Client: My target is an L7Ae/L30e/S12e/Gadd45 family protein from a Candidatus Woesearchaeota archaeon: MAKPSDESGEIKKLLDAGKLVVGTDRTMKHLKNGSAKKVFLSKNVSQETHADVERYARLGGVDVVHAQLTSDEFGALCRRPFGISVLSVAKE

My starting nanobody is: EVQLQASGGGLVQAGGSLRLSCAASRSVVSIKSFGWYRQAPGKQRELVASIFSSGLLDYPDSVKGRFAISRDNAENTVYLQMNSLKPEDTAVYYCNTAGSENTQFWGQGTQVTVSS

Predicted starting complex, target first:
Amino acid sequence: MAKPSDESGEIKKLLDAGKLVVGTDRTMKHLKNGSAKKVFLSKNVSQETHADVERYARLGGVDVVHAQLTSDEFGALCRRPFGISVLSVAKE
Amino acid sequence: EVQLQASGGGLVQAGGSLRLSCAASRSVVSIKSFGWYRQAPGKQRELVASIFSSGLLDYPDSVKGRFAISRDNAENTVYLQMNSLKPEDTAVYYCNTAGSENTQFWGQGTQVTVSS
């Protein structure tokens, strides 16, 4: 039982497995299509993005994790040179 | 419009050092972060250094401790200090800047060749 009280470990495993959806736009598309399984929000996600994600996640029964990592830290974790506010996992 | 100019490449012996520079055009309004990538023949482009607007730095294990990214906000310029170079560091190096996750801009690369 790895302790992913630190969600970064879970995110890294998903990234390495090629299962991580990166970015707000792609995540919102999955949420609206009912194909999202789980969403991670950065600590500093904007109020607008937070509200949008929560609305669609609640409608679809999708888990939303409010991470302790900032958007810059999400970017670094995903090996992107820019901040990322939203990550997700698609069904299947 | 944004134009990026990477420079400072060249031929160096293993164990040596090089410093790359990347200057953005003076018309850049909101560059928030920079990254250095490299691409060796037959390989995919690889991110080797990031500097975020927050000051956070990131490096893959293959270069950690050997490469250092820095920026000069007044000159809108980013540097990559490469130390303890190895033949496997041979590649074309590119700099990139992004204002958001979908607004990346690519510059011309500079060749780095490390001889054994």
């Amino acid at each position: 039982m790895a302790k992913p009280s630190d969600e970064s470990g879970e995110i890294k495993k998903l990234l390495d497995a090629g299962k991580l959806v990166v970015g707000t736009d792609r995540t919102m598309k999955h949420l609206k299509n009912g194909s999202a399984k789980k969403v991670f929000l950065s600590k500093n996600v904007s109020q607008e993005t937070h509200a949008d994600v929560e609305r669609y996640a609640r409608l679809g029964g999708v888990d939303v994790v409010h991470a302790q990592l900032t958007s810059d830290e999400f970017g670094a974790l995903c090996r992107r040179p820019f901040g990322i506010s939203v990550l997700s996992v698609a069904k299947e | 419009e944004v134009q990026l100019q990477a420079s400072g490449g060249g031929l160096v012996q293993a164990g040596g050092s090089l410093r790359l520079s990347c200057a953005a055009s003076r018309s850049v309004v909101s560059i928030k972060s920079f990254g250095w990538y490299r691409q060796a023949p037959g390989k995919q482009r690889e991110l080797v250094a990031s500097i975020f607007s927050s000051g956070l730095l990131d490096y893959p294990d293959s270069v950690k401790g050997r490469f250092a990214i820095s920026r000069d906000n007044a000159e809108n310029t980013v540097y990559l200090q490469m130390n303890s170079l190895k033949p496997e560091d041979t590649a074309v190096y590119y700099c990139n800047t992004a204002g958001s996750e979908n607004t990346q801009f690519w510059g011309q690369g500079t060749q780095v060749t490390v001889s054994s």

Where does it sit?

Consultant: Against the target's helical stretch S71–A76 and loop R79–S85, reaching over to G23–D25. All structures and binding effects here are computed, not measured. Numbering runs sequentially along each chain, without an antibody scheme. Each variant carries binder mutations and is compared with the incumbent, the best design so far.

Client: Is binding lost with S54G and Q104F?

Consultant: Yes, predicted binding declines. S54 in CDR2 hydrogen-bonds to target D72 through both side chain and backbone, while Q104 in CDR3 only grazes target F82. Losing the serine hydroxyl may matter, but the variant has no reliable pose to check.

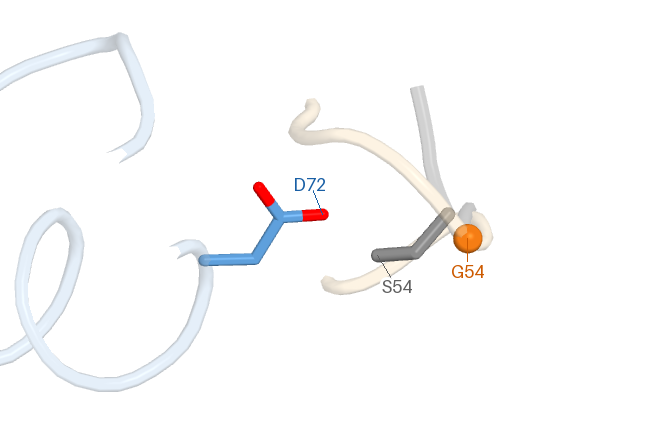
S54G overlaid on the earlier pose near target D72, with the old side chain gray, the new one orange and target residues blue. In every panel, a dashed line is a polar contact in that particular model; only those that persist from model to model count as bonds in the text.

Client: Do F52N and E101F bring about stronger binding than the incumbent's?

Consultant: No, predicted binding weakens greatly. F52 in CDR2 lies against target D72, G75, A76, P81 and F82, a patch that small, polar asparagine probably covers poorly. CDR3's E101 also gives up the side chain that hydrogen-bonds to target T24's backbone. The new arrangement is uncertain.

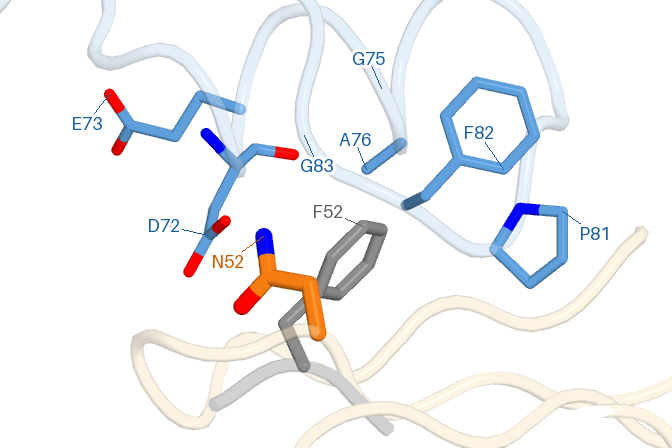
F52N overlaid on the earlier pose near target G75, A76, P81 and F82.

Client: Is the F52W, D58N variant an upgrade or a downgrade?

Consultant: A large predicted downgrade, with no dependable pose. Tryptophan may be too bulky for F52's place, and asparagine lacks the charge for the salt bridge between CDR2's D58 and target R79.

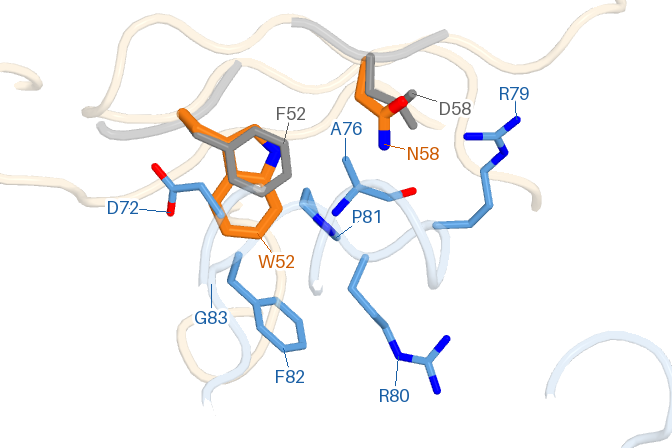
F52W and D58N overlaid on the earlier pose near target A76, R79 and P81.

Client: Do S33Y and E101W improve binding, or are they a liability?

Consultant: They're a serious predicted liability. S33 in CDR1 and E101 hydrogen-bond to the target backbone at P81 and T24, respectively. Large rings may not fit those close polar contacts, though the variant cannot be placed reliably.

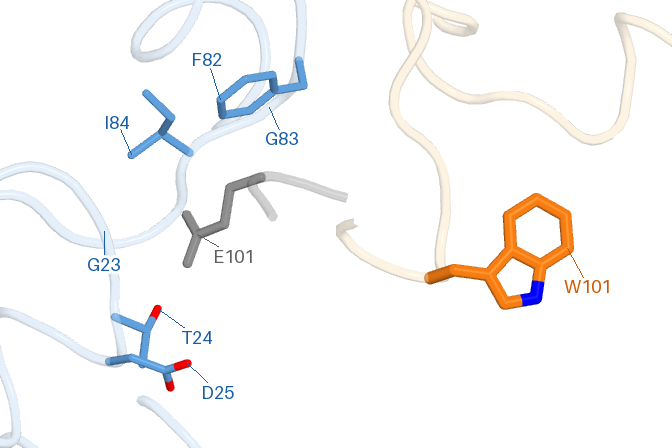
E101W overlaid on the earlier pose near target T24, D25 and F82.

Client: Is binding lower or higher after F34Y and N102E?

Consultant: Much higher, as modelled, so this becomes the incumbent. Position 34 in CDR1 only brushes target P81 before and after. CDR3's E102 puts a negative charge near target D25, which N102 grazed, and that would normally repel. Neither contact explains the gain. It may be indirect: binder F52 now touches target R80, and binder E101 forms a salt bridge with that arginine.

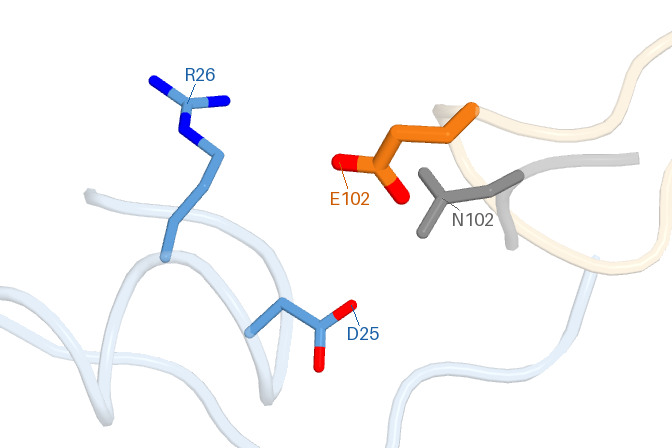
N102E beside target D25 and R26.

Client: Tell me whether S53R and S100M affect binding.

Consultant: They seem to: predicted binding weakens. Position 53 in CDR2 stays marginal to target D72. In CDR3, S100 skims target F82, whereas methionine rests against target G83. Binder S33 and Q104 gain contacts, but E101 loses its bridge to target R80 and its contact with F82, which may outweigh them.

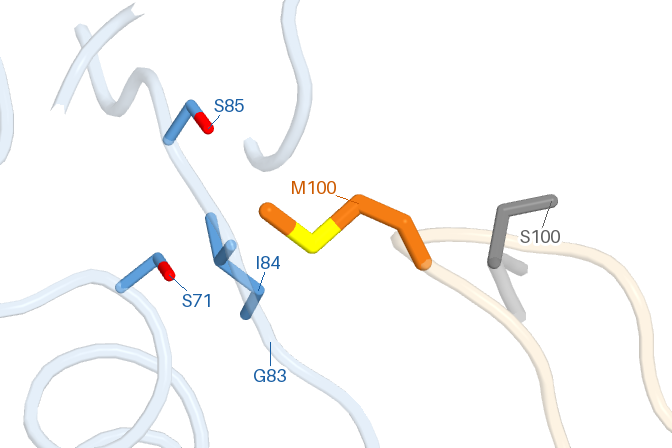
S100M near target G83 and I84, with the old binder overlaid on the new pose.

Client: Is binding lost with G35R and F52Y?

Consultant: Yes, predicted binding falls sharply, and no trustworthy pose emerges. G35 in CDR1 lies just by target P81, where a long, charged arginine may lack room. Tyrosine only adds a hydroxyl to F52's ring, but this pair cannot separate the two effects.

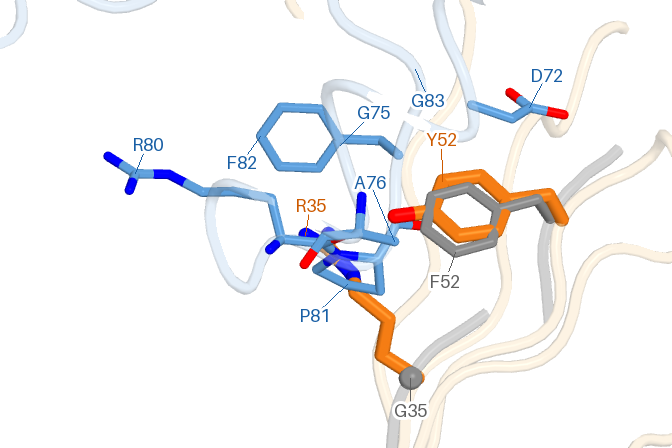
F52Y and G35R overlaid on the earlier pose near target A76, R80 and P81.

Client: Do Y34R and E102M bring about stronger binding?

Consultant: No, modelled binding is far weaker, even though methionine removes the like charge near target D25. Y34 hardly meets target P81, so its ring may instead support the nanobody's own structure. With the pose unresolved, that is conjecture.

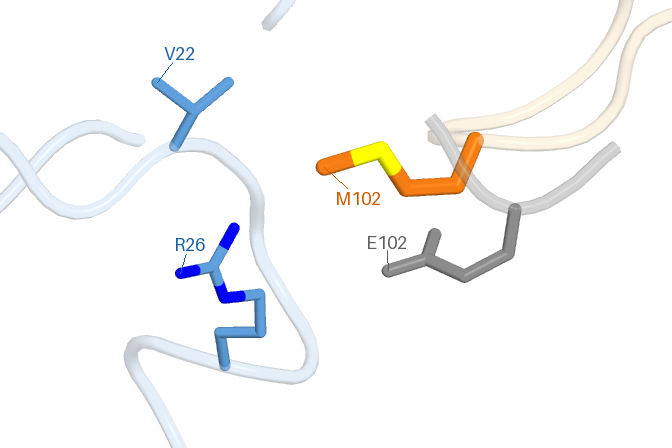
E102M overlaid on the earlier pose near target V22 and R26.

Client: Is the F52L, S100G variant an upgrade or a downgrade?

Consultant: A predicted downgrade. Leucine still reaches target D72, P81 and F82 but loses G75, A76 and R80, suggesting that a flat ring covers this patch better. Glycine, like serine, only skims target F82.

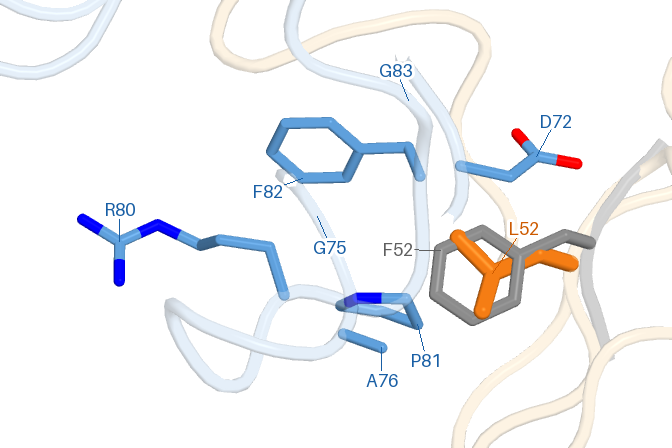
F52L near target D72, G75, A76, P81 and F82.

Client: Do S100M and T103I improve binding, or are they a liability?

Consultant: They improve predicted binding and join F34Y and N102E in the incumbent. M100 extends to target S71, G83 and I84. T103 in CDR3 has no stable contact, whereas isoleucine settles against target P81 and F82, plausibly burying nonpolar surface. Binder F52 and E101 let go of target R80, but E101 now hydrogen-bonds to target T24's backbone, and D58 bridges to target R79. Since S100M fared worse alongside S53R, methionine alone cannot take the credit.

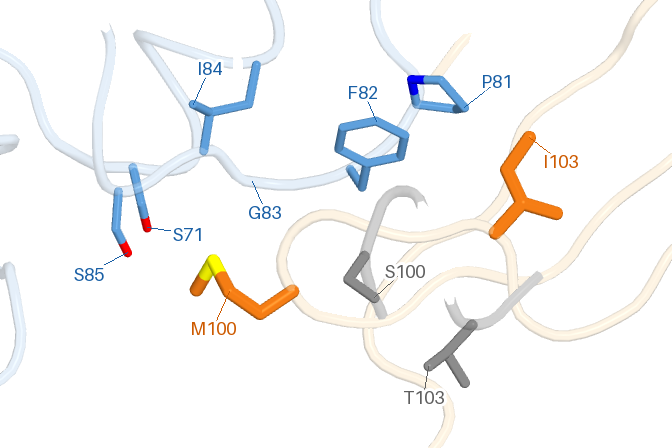
S100M and T103I near target P81, F82, G83 and I84, with the old binder overlaid on the new pose.

Client: Is binding lower or higher after K32R and S53R?

Consultant: Much lower, by prediction. CDR1's K32 has no lasting contact, and arginine there gains a salt bridge to target D72. However, S53 hydrogen-bonds to D72 in the incumbent, and R53 loses that bond. Both variants containing S53R fare worse, hinting that a short side chain suits this spot.

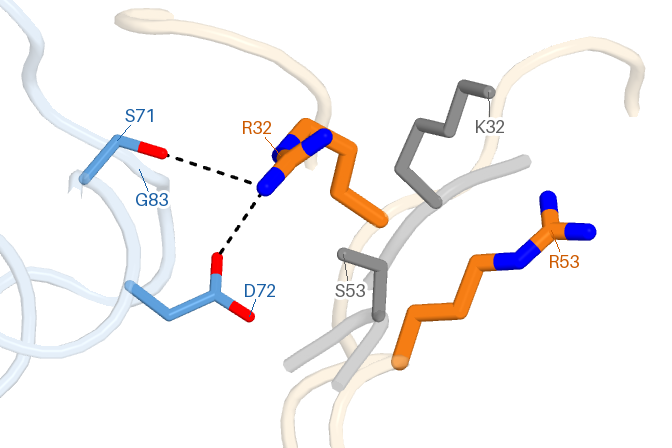
K32R and S53R near target S71, D72 and G83.

Client: Tell me whether K32R and G99P affect binding.

Consultant: They seem to: computed binding weakens. R32 finds no steady partner here, and proline loses G99's light contact with target F82 and G83. Binder M100 slips off target S71 and G83, and E101 off target G23, so rigid proline may be reshaping CDR3.

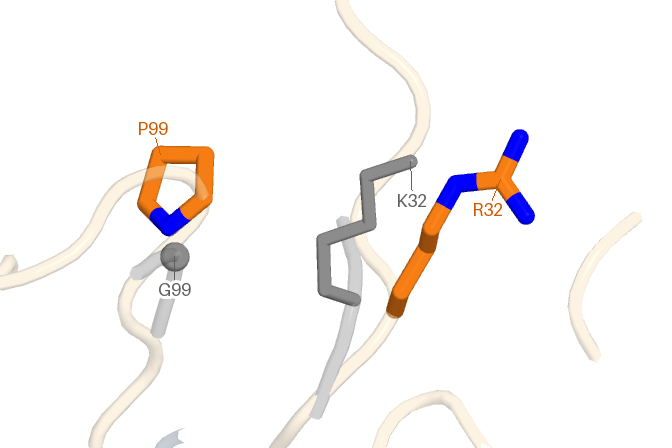
G99P and K32R, with no target residue close enough to draw.

Client: Is binding lost with M100W and E101Q?

Consultant: Yes, the predicted loss is large. In the incumbent, E101 hydrogen-bonds to target T24, S85 and V86, largely through their backbones, and pairs its own backbone with target G83. Neither new residue holds any steady contact, and binder I103 and D58 lose their hold on target P81, F82 and R79. Tryptophan may be too large, or glutamine may be a poorer hydrogen-bond acceptor than glutamate.

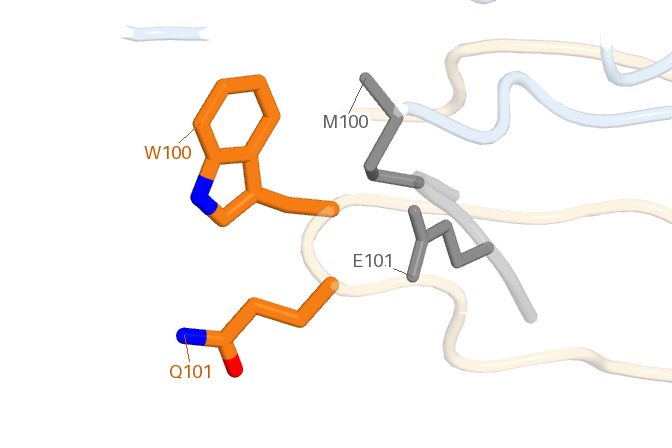
E101Q and M100W, with the old binder overlaid on the new pose and no target residue close enough to draw.

Client: Do F52H and M100S bring about stronger binding?

Consultant: No, predicted binding drops steeply, leaving the pose in doubt. Histidine offers a smaller, more polar ring to target G75, A76 and F82, and serine probably cannot span methionine's reach to target S71, G83 and I84.

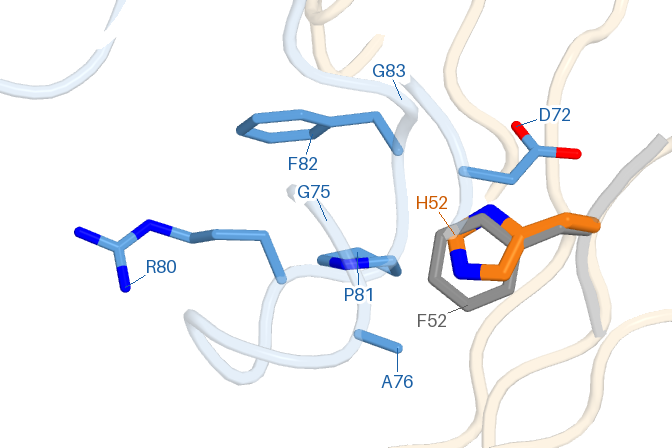
F52H overlaid on the earlier pose near target G75, A76 and F82.

Client: Is the G35E, S54R variant an upgrade or a downgrade?

Consultant: A major predicted downgrade, without a credible pose. Glutamate adds bulk and charge beside target P81, as arginine did. R54 could complement target D72's charge, but probably cannot reproduce serine's short-range hydrogen bonding.

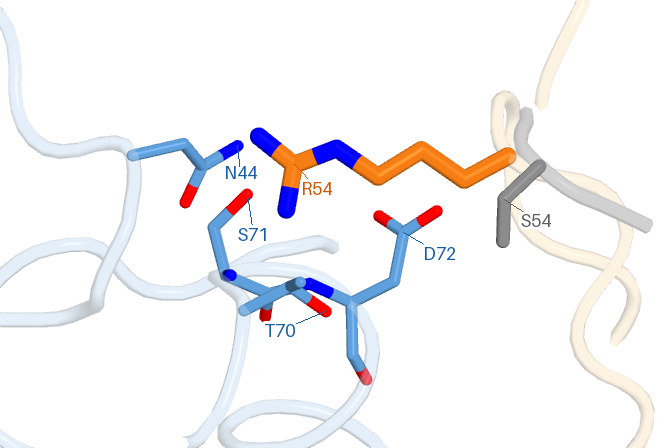
S54R overlaid on the earlier pose near target T70, S71 and D72.

Client: Do F52Y and M100L improve binding, or are they a liability?

Consultant: Neither; they're predicted to be about neutral, so the incumbent stays. Tyrosine keeps F52's contacts and adds hydrogen bonds to the target backbone at A76 and R80. Leucine keeps target G83 and I84 but misses S71. These effects may cancel. Tyrosine's tolerance here also points toward G35R as the earlier problem, although the background differs.

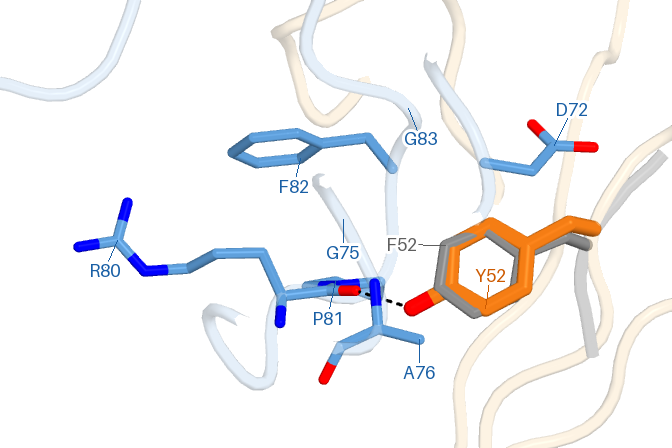
F52Y near target D72, A76, R80 and F82.

Client: Which design is best overall?

Consultant: The one carrying F34Y, S100M, N102E and T103I, with a confidently modelled interface and far better predicted binding than the start: EVQLQASGGGLVQAGGSLRLSCAASRSVVSIKSYGWYRQAPGKQRELVASIFSSGLLDYPDSVKGRFAISRDNAENTVYLQMNSLKPEDTAVYYCNTAGMEEIQFWGQGTQVTVSS

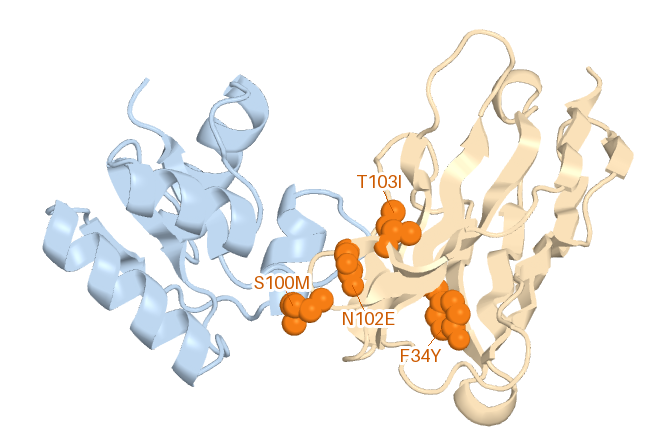
The final complex, with the target pale blue, the binder pale orange and side chains differing from the start as orange spheres.

Client: What does this target want from a binder?

Consultant: The predictions favor surrounding target P81 and F82 with binder Y37, L47, S50, A98 and a hydrophobic residue at 103, while S33 bonds to P81's backbone. They favor phenylalanine or tyrosine at binder position 52 over target G75 and A76, serines at 53 and 54 for target D72, and aspartate at 58 for target R79. In CDR3, they favor methionine or leucine at 100 against target G83 and I84, and glutamate at 101 for the backbone around target T24 and S85. Binder Y34 and E102 are worth keeping, though their role is unexplained.

They disfavor charged bulk at binder position 35, arginine at 53 or 54, proline at 99, tryptophan at 52 or 100, smaller residues at 52, and replacing E101. Because every variant pairs two mutations, these single-position preferences remain inferences.